# Mutating a minibinder against AlbB

The starting design is a 68-residue helical minibinder that rests its first and fifth helices, with nearby loops, against Streptomyces AlbB. All structures and outcomes here are computed, with no lab measurement behind them.

Target sequence: MEHTDRQLPARLREDLVLLTAYLLSTGHGLLHEPAAYAPARAVDAARRTLGLLAEHDGPDRRLDEVRARIDEFFTDPHDGEPLAELLDELCVRMAEVVDAFQEDASPAETQPR

Starting binder: MTHKELIKEAYEFALKDPQFIEFFGRPPKSLEDFEKMVKEAKKTKKYKKAKRKGNGTLQAYFMLFLNQ

A model of the two together, with the target as the first chain:
Amino acid sequence: MEHTDRQLPARLREDLVLLTAYLLSTGHGLLHEPAAYAPARAVDAARRTLGLLAEHDGPDRRLDEVRARIDEFFTDPHDGEPLAELLDELCVRMAEVVDAFQEDASPAETQPR
Amino acid sequence: MTHKELIKEAYEFALKDPQFIEFFGRPPKSLEDFEKMVKEAKKTKKYKKAKRKGNGTLQAYFMLFLNQ
Repeated sequence: MEHTDRQLPARLREDLVLLTAYLLSTGHGLLHEPAAYAPARAVDAARRTLGLLAEHDGPDRRLDEVRARIDEFFTDPHDGEPLAELLDELCVRMAEVVDAFQEDASPAETQPR
Repeated sequence: MTHKELIKEAYEFALKDPQFIEFFGRPPKSLEDFEKMVKEAKKTKKYKKAKRKGNGTLQAYFMLFLNQ
């Protein structure tokens, strides 16, 4: 009878705990790692989070494109794009994703503009 | 800061990072040696174990080289 609803599958719970361990270890390491690491570490954490979403929730074109852009930045040491430019692009893309969530799932709320 | 600049920062930090020396066994001898050390370590059982444990400091080195 029961609808499968908001219970976490055991594998997803485990992966979220492992991601949490990674994030806390990252924060601890940043206390004495070069300050320039912090933005790159945040982007890598986002990449890992998007990987979990894809694995457990299935593919999503826009999220997968964000992850692919991050992967491109960290592939082979050649390039000219600074991380700041990547981050500007990724934040715009994520705002678009978040806006789409709110339009689809929000209560009927009229937003002029 | 570009990808190349991040790799250089990581190399210079690895020269004095106790966790790098503990994991890789020695400091890198050059930037090229650093890149080789990190790429080769991805093939090891030690890397697979560290990856599962979510060691964020060591993952800072590995995240710079996502090529397979």

On the binder's first helix, H3 and L6 meet target F73, while A10 and F13 lie against target Y37 and H32 to P34, respectively. On the fifth, Q59, A60, M63 and L64 reach a target surface that includes Y22, Y37, R41, R48 and F74. Every mutation is in the binder, and each trial builds on the running best, initially this design.

## Trial 1: G56H and L64W

Q: Are G56H and L64W likely to make the binder stickier toward the target?

A: No, predicted binding is about unchanged. In the loop, G56 hydrogen bonds through its backbone to target S25 and R41, whereas histidine leans on target Y22. On helix 5, tryptophan extends position 64's reach from target F74 to Y37 and A40. The added packing may simply offset the lost bonds. Neither mutation is kept.

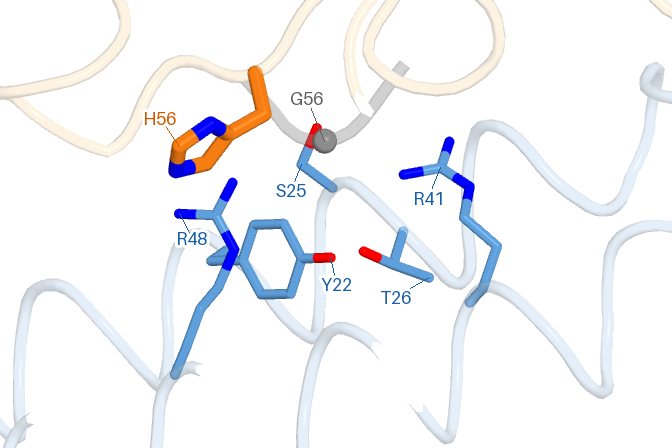
G56H near target Y22, S25 and R41, with the old side chain gray, the new one orange and target residues blue. Here and below, any dashes link polar atoms that lie close in one sampled model; the text follows the consensus of the predictions, so the two can differ.

## Trial 2: K4R and N67Q

Q: Do K4R and N67Q strengthen or weaken the modelled complex?

A: They do neither. On helix 1, arginine retains lysine's contacts with target P77 and H78, adding hydrogen bonds and a salt bridge to target D79. Position 67, in the tail, only grazes the target either way. The new bonds bring no evident benefit, and the starting design stays.

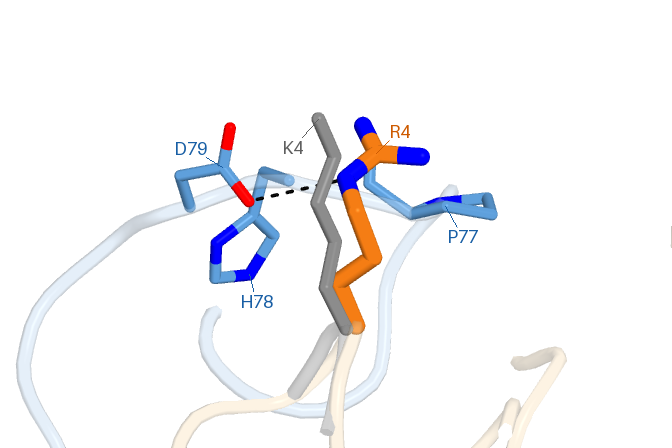
K4R beside target P77, H78 and D79.

## Trial 3: F13M and N55R

Q: Do F13M and N55R give the target a stronger predicted partner than the running best?

A: No, an equivalent one. F13 covers target H32, E33 and P34, while methionine reaches only E33. Loop position 55 skims target S25 before and after. Binder L6 and M63 gain contact with target Y37, perhaps compensating for the missing ring. Both mutations are dropped.

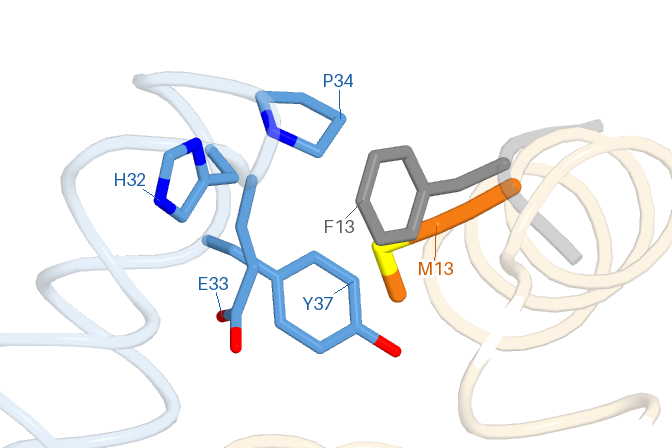
F13M with target H32, E33, P34 and Y37.

## Trial 4: L6M, Q59V and M63V

Q: Would L6M, Q59V and M63V likely compromise the binder's hold on the target?

A: Yes, the predicted hold is far weaker. Originally, L6 touches target A40 and F73, Q59 hydrogen bonds to target R48, and M63 spans target A40, R41 and D44. Valine is shorter than glutamine or methionine and has no polar tip, a plausible cause. However, the variant has no reliable pose to confirm this, and it is discarded.

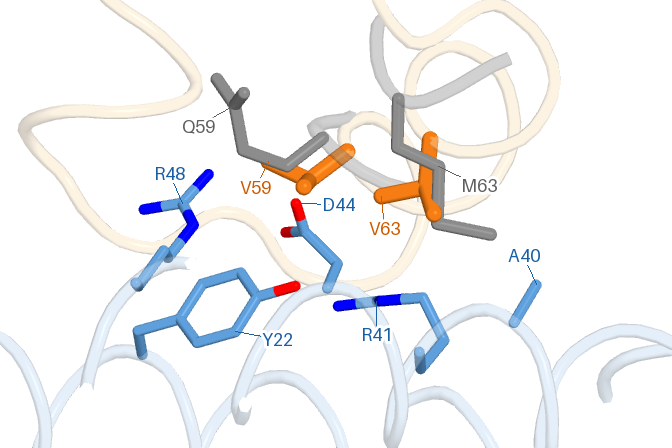
M63V and Q59V near target Y22, A40, R41, D44 and R48.

## Trial 5: L6I, E9R and G56S

Q: How does predicted affinity change with L6I, E9R and G56S?

A: It holds steady. Isoleucine at 6 keeps target F73 but loses A40. Position 9 remains on the fringe near target P34 despite its reversed charge. Serine at 56 preserves the backbone bonds to target S25 and R41 and adds packing on S25. The interface seems to absorb these modest shifts, and the running best is unchanged.

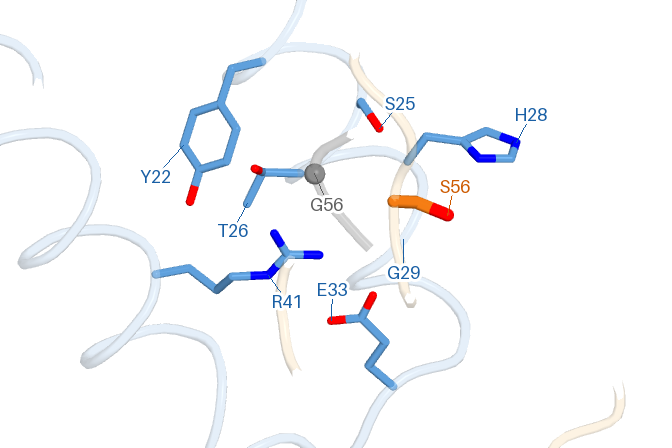
G56S among target Y22, S25, E33 and R41.

## Trial 6: M1P, L6Q and F65L

Q: Could M1P, L6Q and F65L weaken the interaction with the target?

A: Yes, a large weakening is predicted. M1 normally touches target A36 and shares a backbone hydrogen bond with target L83, while F65 only brushes target F74. Proline constrains the backbone, and glutamine brings a polar group to L6's greasy spot beside target F73. Either could hurt, but the new pose is too uncertain to tell. None is retained.

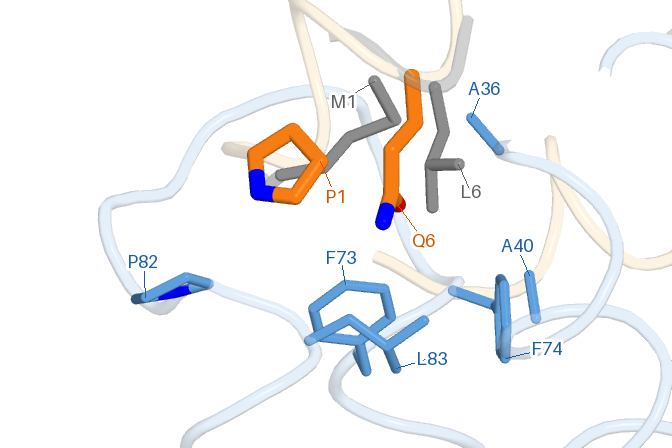
L6Q and M1P, laid onto the earlier design's pose, near target A36, A40, F73 and L83.

## Trial 7: M1I, H3F and F13I

Q: Are M1I, H3F and F13I likely to make the binder stickier?

A: No, likely less sticky. H3 hydrogen bonds to the backbone of target F73 and D76, which a phenylalanine side chain cannot do. Isoleucines also replace M1, beside target A36, and the F13 ring, beside target P34. With no trustworthy pose, the cause remains open, and the starting design continues.

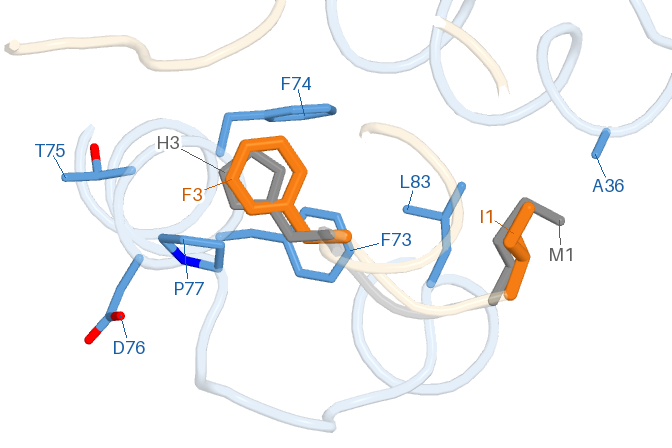
H3F and M1I near target A36, F73, D76 and L83.

## Trial 8: H3R and A10G

Q: Do H3R and A10G strengthen or weaken the modelled complex?

A: They strengthen it greatly. Like histidine, R3 lies against target F73 and F74. It now also reaches target T75, hydrogen bonds to the backbone of F74 and D76, and pairs with the acidic D79.

Where A10 rested on target Y37, G10 makes a backbone hydrogen bond to it. Binder L6 also bonds to Y37, and both L6 and M63 pack against it, although some contacts with target P77 and A40 disappear. Removing alanine's methyl may let the tyrosine nestle closer, but neither mutation is tested alone. Both enter the running best.

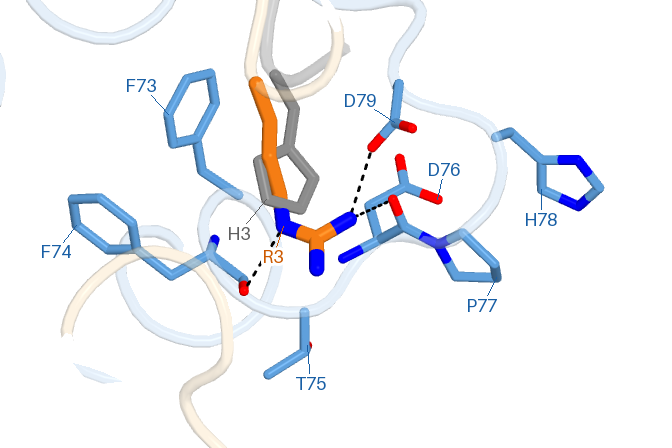
H3R along the target stretch from F73 to D79.

## Trial 9: L6R and F13T

Q: Do L6R and F13T give the target a stronger predicted partner than the running best?

A: No, a much weaker one. L6 now sits among target A36, Y37 and F73, largely nonpolar surroundings that probably suit a charge poorly. Threonine offers less surface than F13 to target H32, E33 and P34. These are inferences, since no dependable pose emerges. Both mutations are set aside.

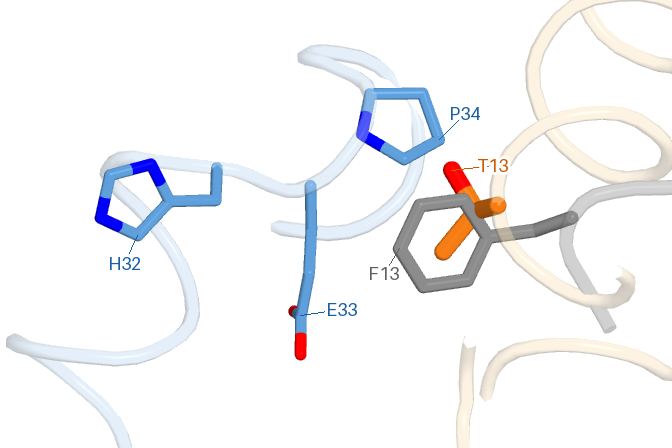
F13T beside target H32, E33 and P34.

## Trial 10: M1L and T57I

Q: Would M1L and T57I likely compromise the binder's hold?

A: Yes, the hold is expected to loosen. Leucine reproduces M1's contacts with target A36 and L83. Loop residue T57 has only glancing contacts, while isoleucine presses on target E33 and bonds to it through the backbone. The contacts do not explain the decline, and the running best stands.

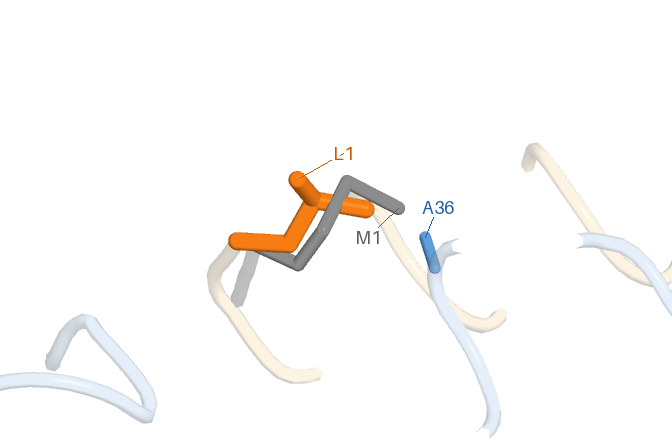
M1L next to target A36.

## Trial 11: L6V and A60E

Q: How does predicted affinity change with L6V and A60E?

A: It falls sharply, and the pose becomes uncertain. Valine shortens the side chain that meets target Y37 and F73. On helix 5, A60 fits against target Y37 and R41, where glutamate may be too bulky or be repelled by nearby target E33. The effects cannot be separated, and neither mutation is kept.

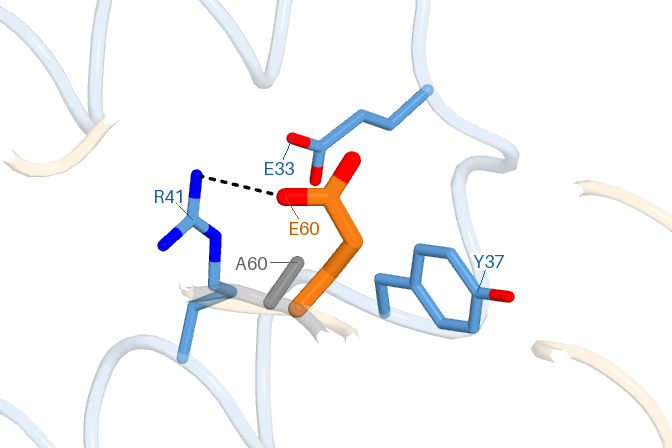
A60E among target E33, Y37 and R41.

## Trial 12: E9K, K51E and N55D

Q: Could E9K, K51E and N55D weaken the interaction?

A: Unlikely; they are predicted to strengthen it. On helix 4, K51 has no lasting target contact, whereas glutamate forms a salt bridge with target R48. Lysine at 9 adds target A36 to the existing P34 contact, and position 55 still only skims target S25. Binder G54 gains a backbone bond to target Y22, and Q59 settles against R48. The charge pair is an appealing explanation, though it is not isolated. All three join the running best.

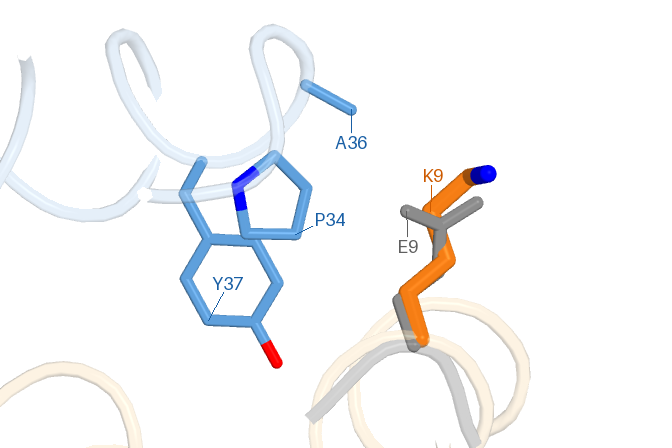
E9K near target P34, A36 and Y37.

## Trial 13: K53A, D55R and L64A

Q: Are K53A, D55R and L64A likely to make the binder stickier?

A: No, likely far less sticky. L64 packs against target Y37 and F74, but alanine hardly reaches F74. Position 53 loses faint contacts with target L18 and A21, while 55 stays marginal. Lost hydrophobic packing at 64 is the likeliest cause, especially as arginine at 55 was tolerated in trial 3. The variant is dropped.

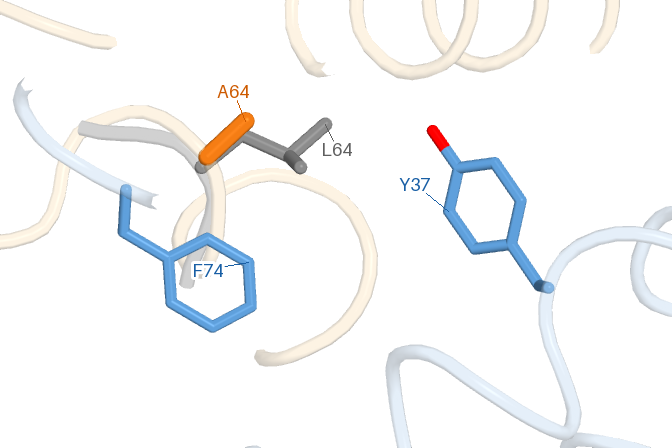
L64A facing target Y37 and F74.

## Trial 14: E51K, D55L and L66P

Q: Do E51K, D55L and L66P strengthen or weaken the modelled complex?

A: They weaken it. Restoring lysine at 51 removes the salt bridge to target R48, and leucine at 55 makes no steady contact. In the tail, proline keeps L66's contacts with target F74 and T75 but loses R47 and D71. Binder G54 and G56 also lose backbone bonds to target Y22 and S25, respectively. Any of these could contribute, and the running best remains.

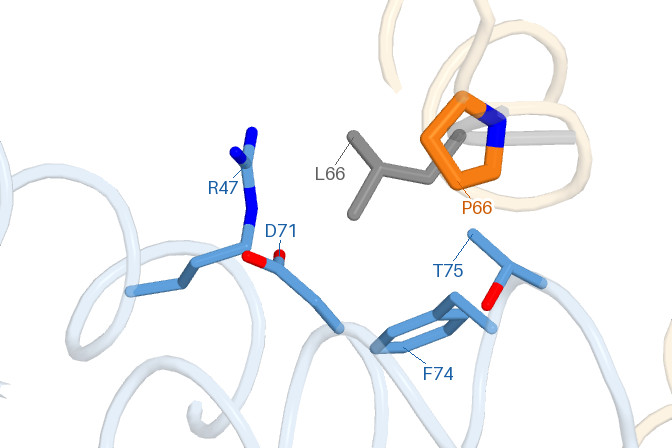
L66P with target R47, D71, F74 and T75.

## Trial 15: E51Q and F65E

Q: Do E51Q and F65E give the target a stronger predicted partner than the running best?

A: No, a weaker one. Glutamine resembles glutamate without the charge, and the salt bridge to target R48 fades to a slight touch. Position 65 only brushes target F74 either way. This suggests that the charge at 51 matters, although binder T2 and R3 also lose contacts. Neither mutation carries forward.

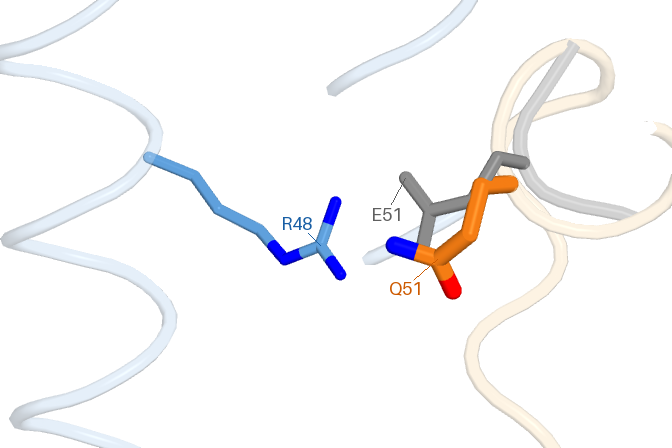
E51Q opposite target R48.

## Trial 16: E51Y, Q59N and F65L

Q: Would E51Y, Q59N and F65L likely compromise the binder's hold?

A: Yes, severely so in the prediction. Tyrosine trades the salt bridge for packing on target R48 and a hydrogen bond to R47. Asparagine, one carbon shorter than Q59, keeps target Y22 but no longer reaches R48. Leucine at 65 loses a marginal contact. Giving up both polar links to R48 probably explains much of the drop, and the variant is discarded.

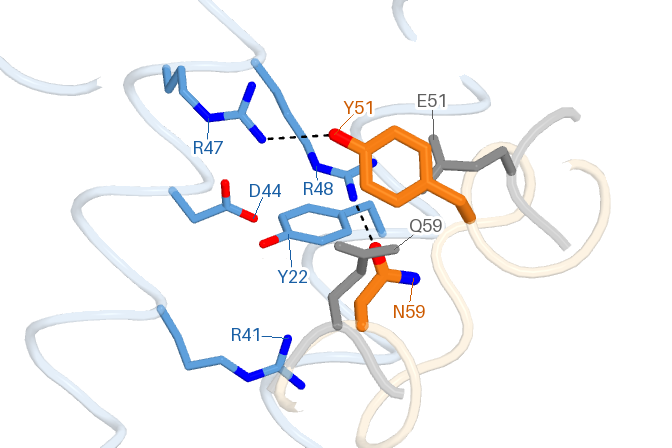
Q59N and E51Y near target Y22, R47 and R48.

## Trial 17: R3K, D55G and T57S

Q: How does predicted affinity change with R3K, D55G and T57S?

A: It falls. Lysine keeps R3's packing on target F73 and F74 and its bond to the F74 backbone, but misses T75. Glycine at 55 drifts off target S25, and position 57 stays peripheral. Binder T2 loses target G80 and E81, and G54 loses its bond to target Y22. Arginine's broader tip or a less flexible loop may matter. These mutations are not kept.

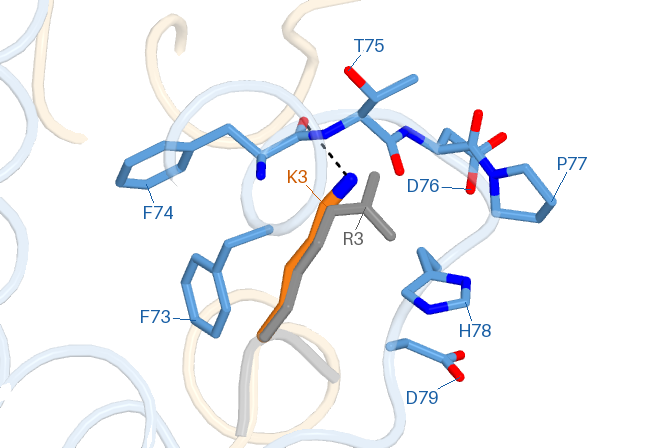
R3K along target F73 to D79.

## What AlbB wants from a binder

The best design is that of trial 12, carrying H3R, E9K, A10G, K51E and N55D. Its interface is confidently modelled, and its predicted binding is far better than the start's.

Final binder: MTRKELIKKGYEFALKDPQFIEFFGRPPKSLEDFEKMVKEAKKTKKYKKAERKGDGTLQAYFMLFLNQ

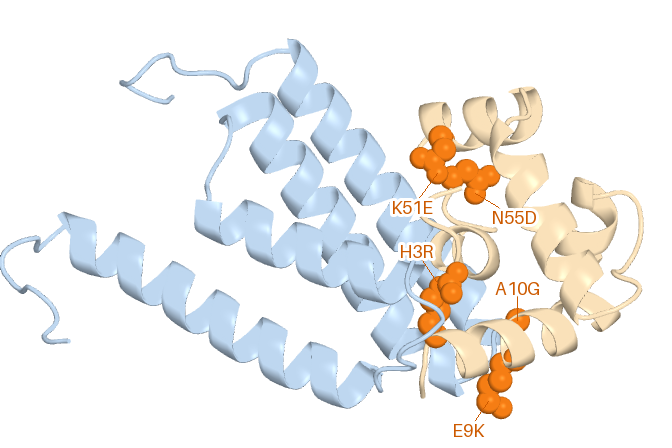
The whole final complex, with the target pale blue, the binder pale orange and side chains that differ from the start as orange spheres.

Because mutations came in groups, single-position preferences are inferences. The predictions favor a close fit around target Y37, F73 and F74, with glycine at binder position 10, alanine at 60, and sizeable hydrophobic side chains at 6, 63 and 64. Isoleucine at 6 and tryptophan at 64 appear tolerable. They also favor arginine at 3 against target F73 to T75, although its salt bridge to D79 is absent from the final model.

At target R48, the predictions favor glutamate at binder 51 and glutamine at 59. Further out, they favor keeping the binder's F13 and L66, with methionine a tolerated alternative at 13.

They disfavor polar or charged side chains at binder position 6, shorter ones at 59, 63 or 64, glutamate at 60, and loss of the negative charge at 51. Extra contacts alone, as at position 4, do not guarantee better predicted binding.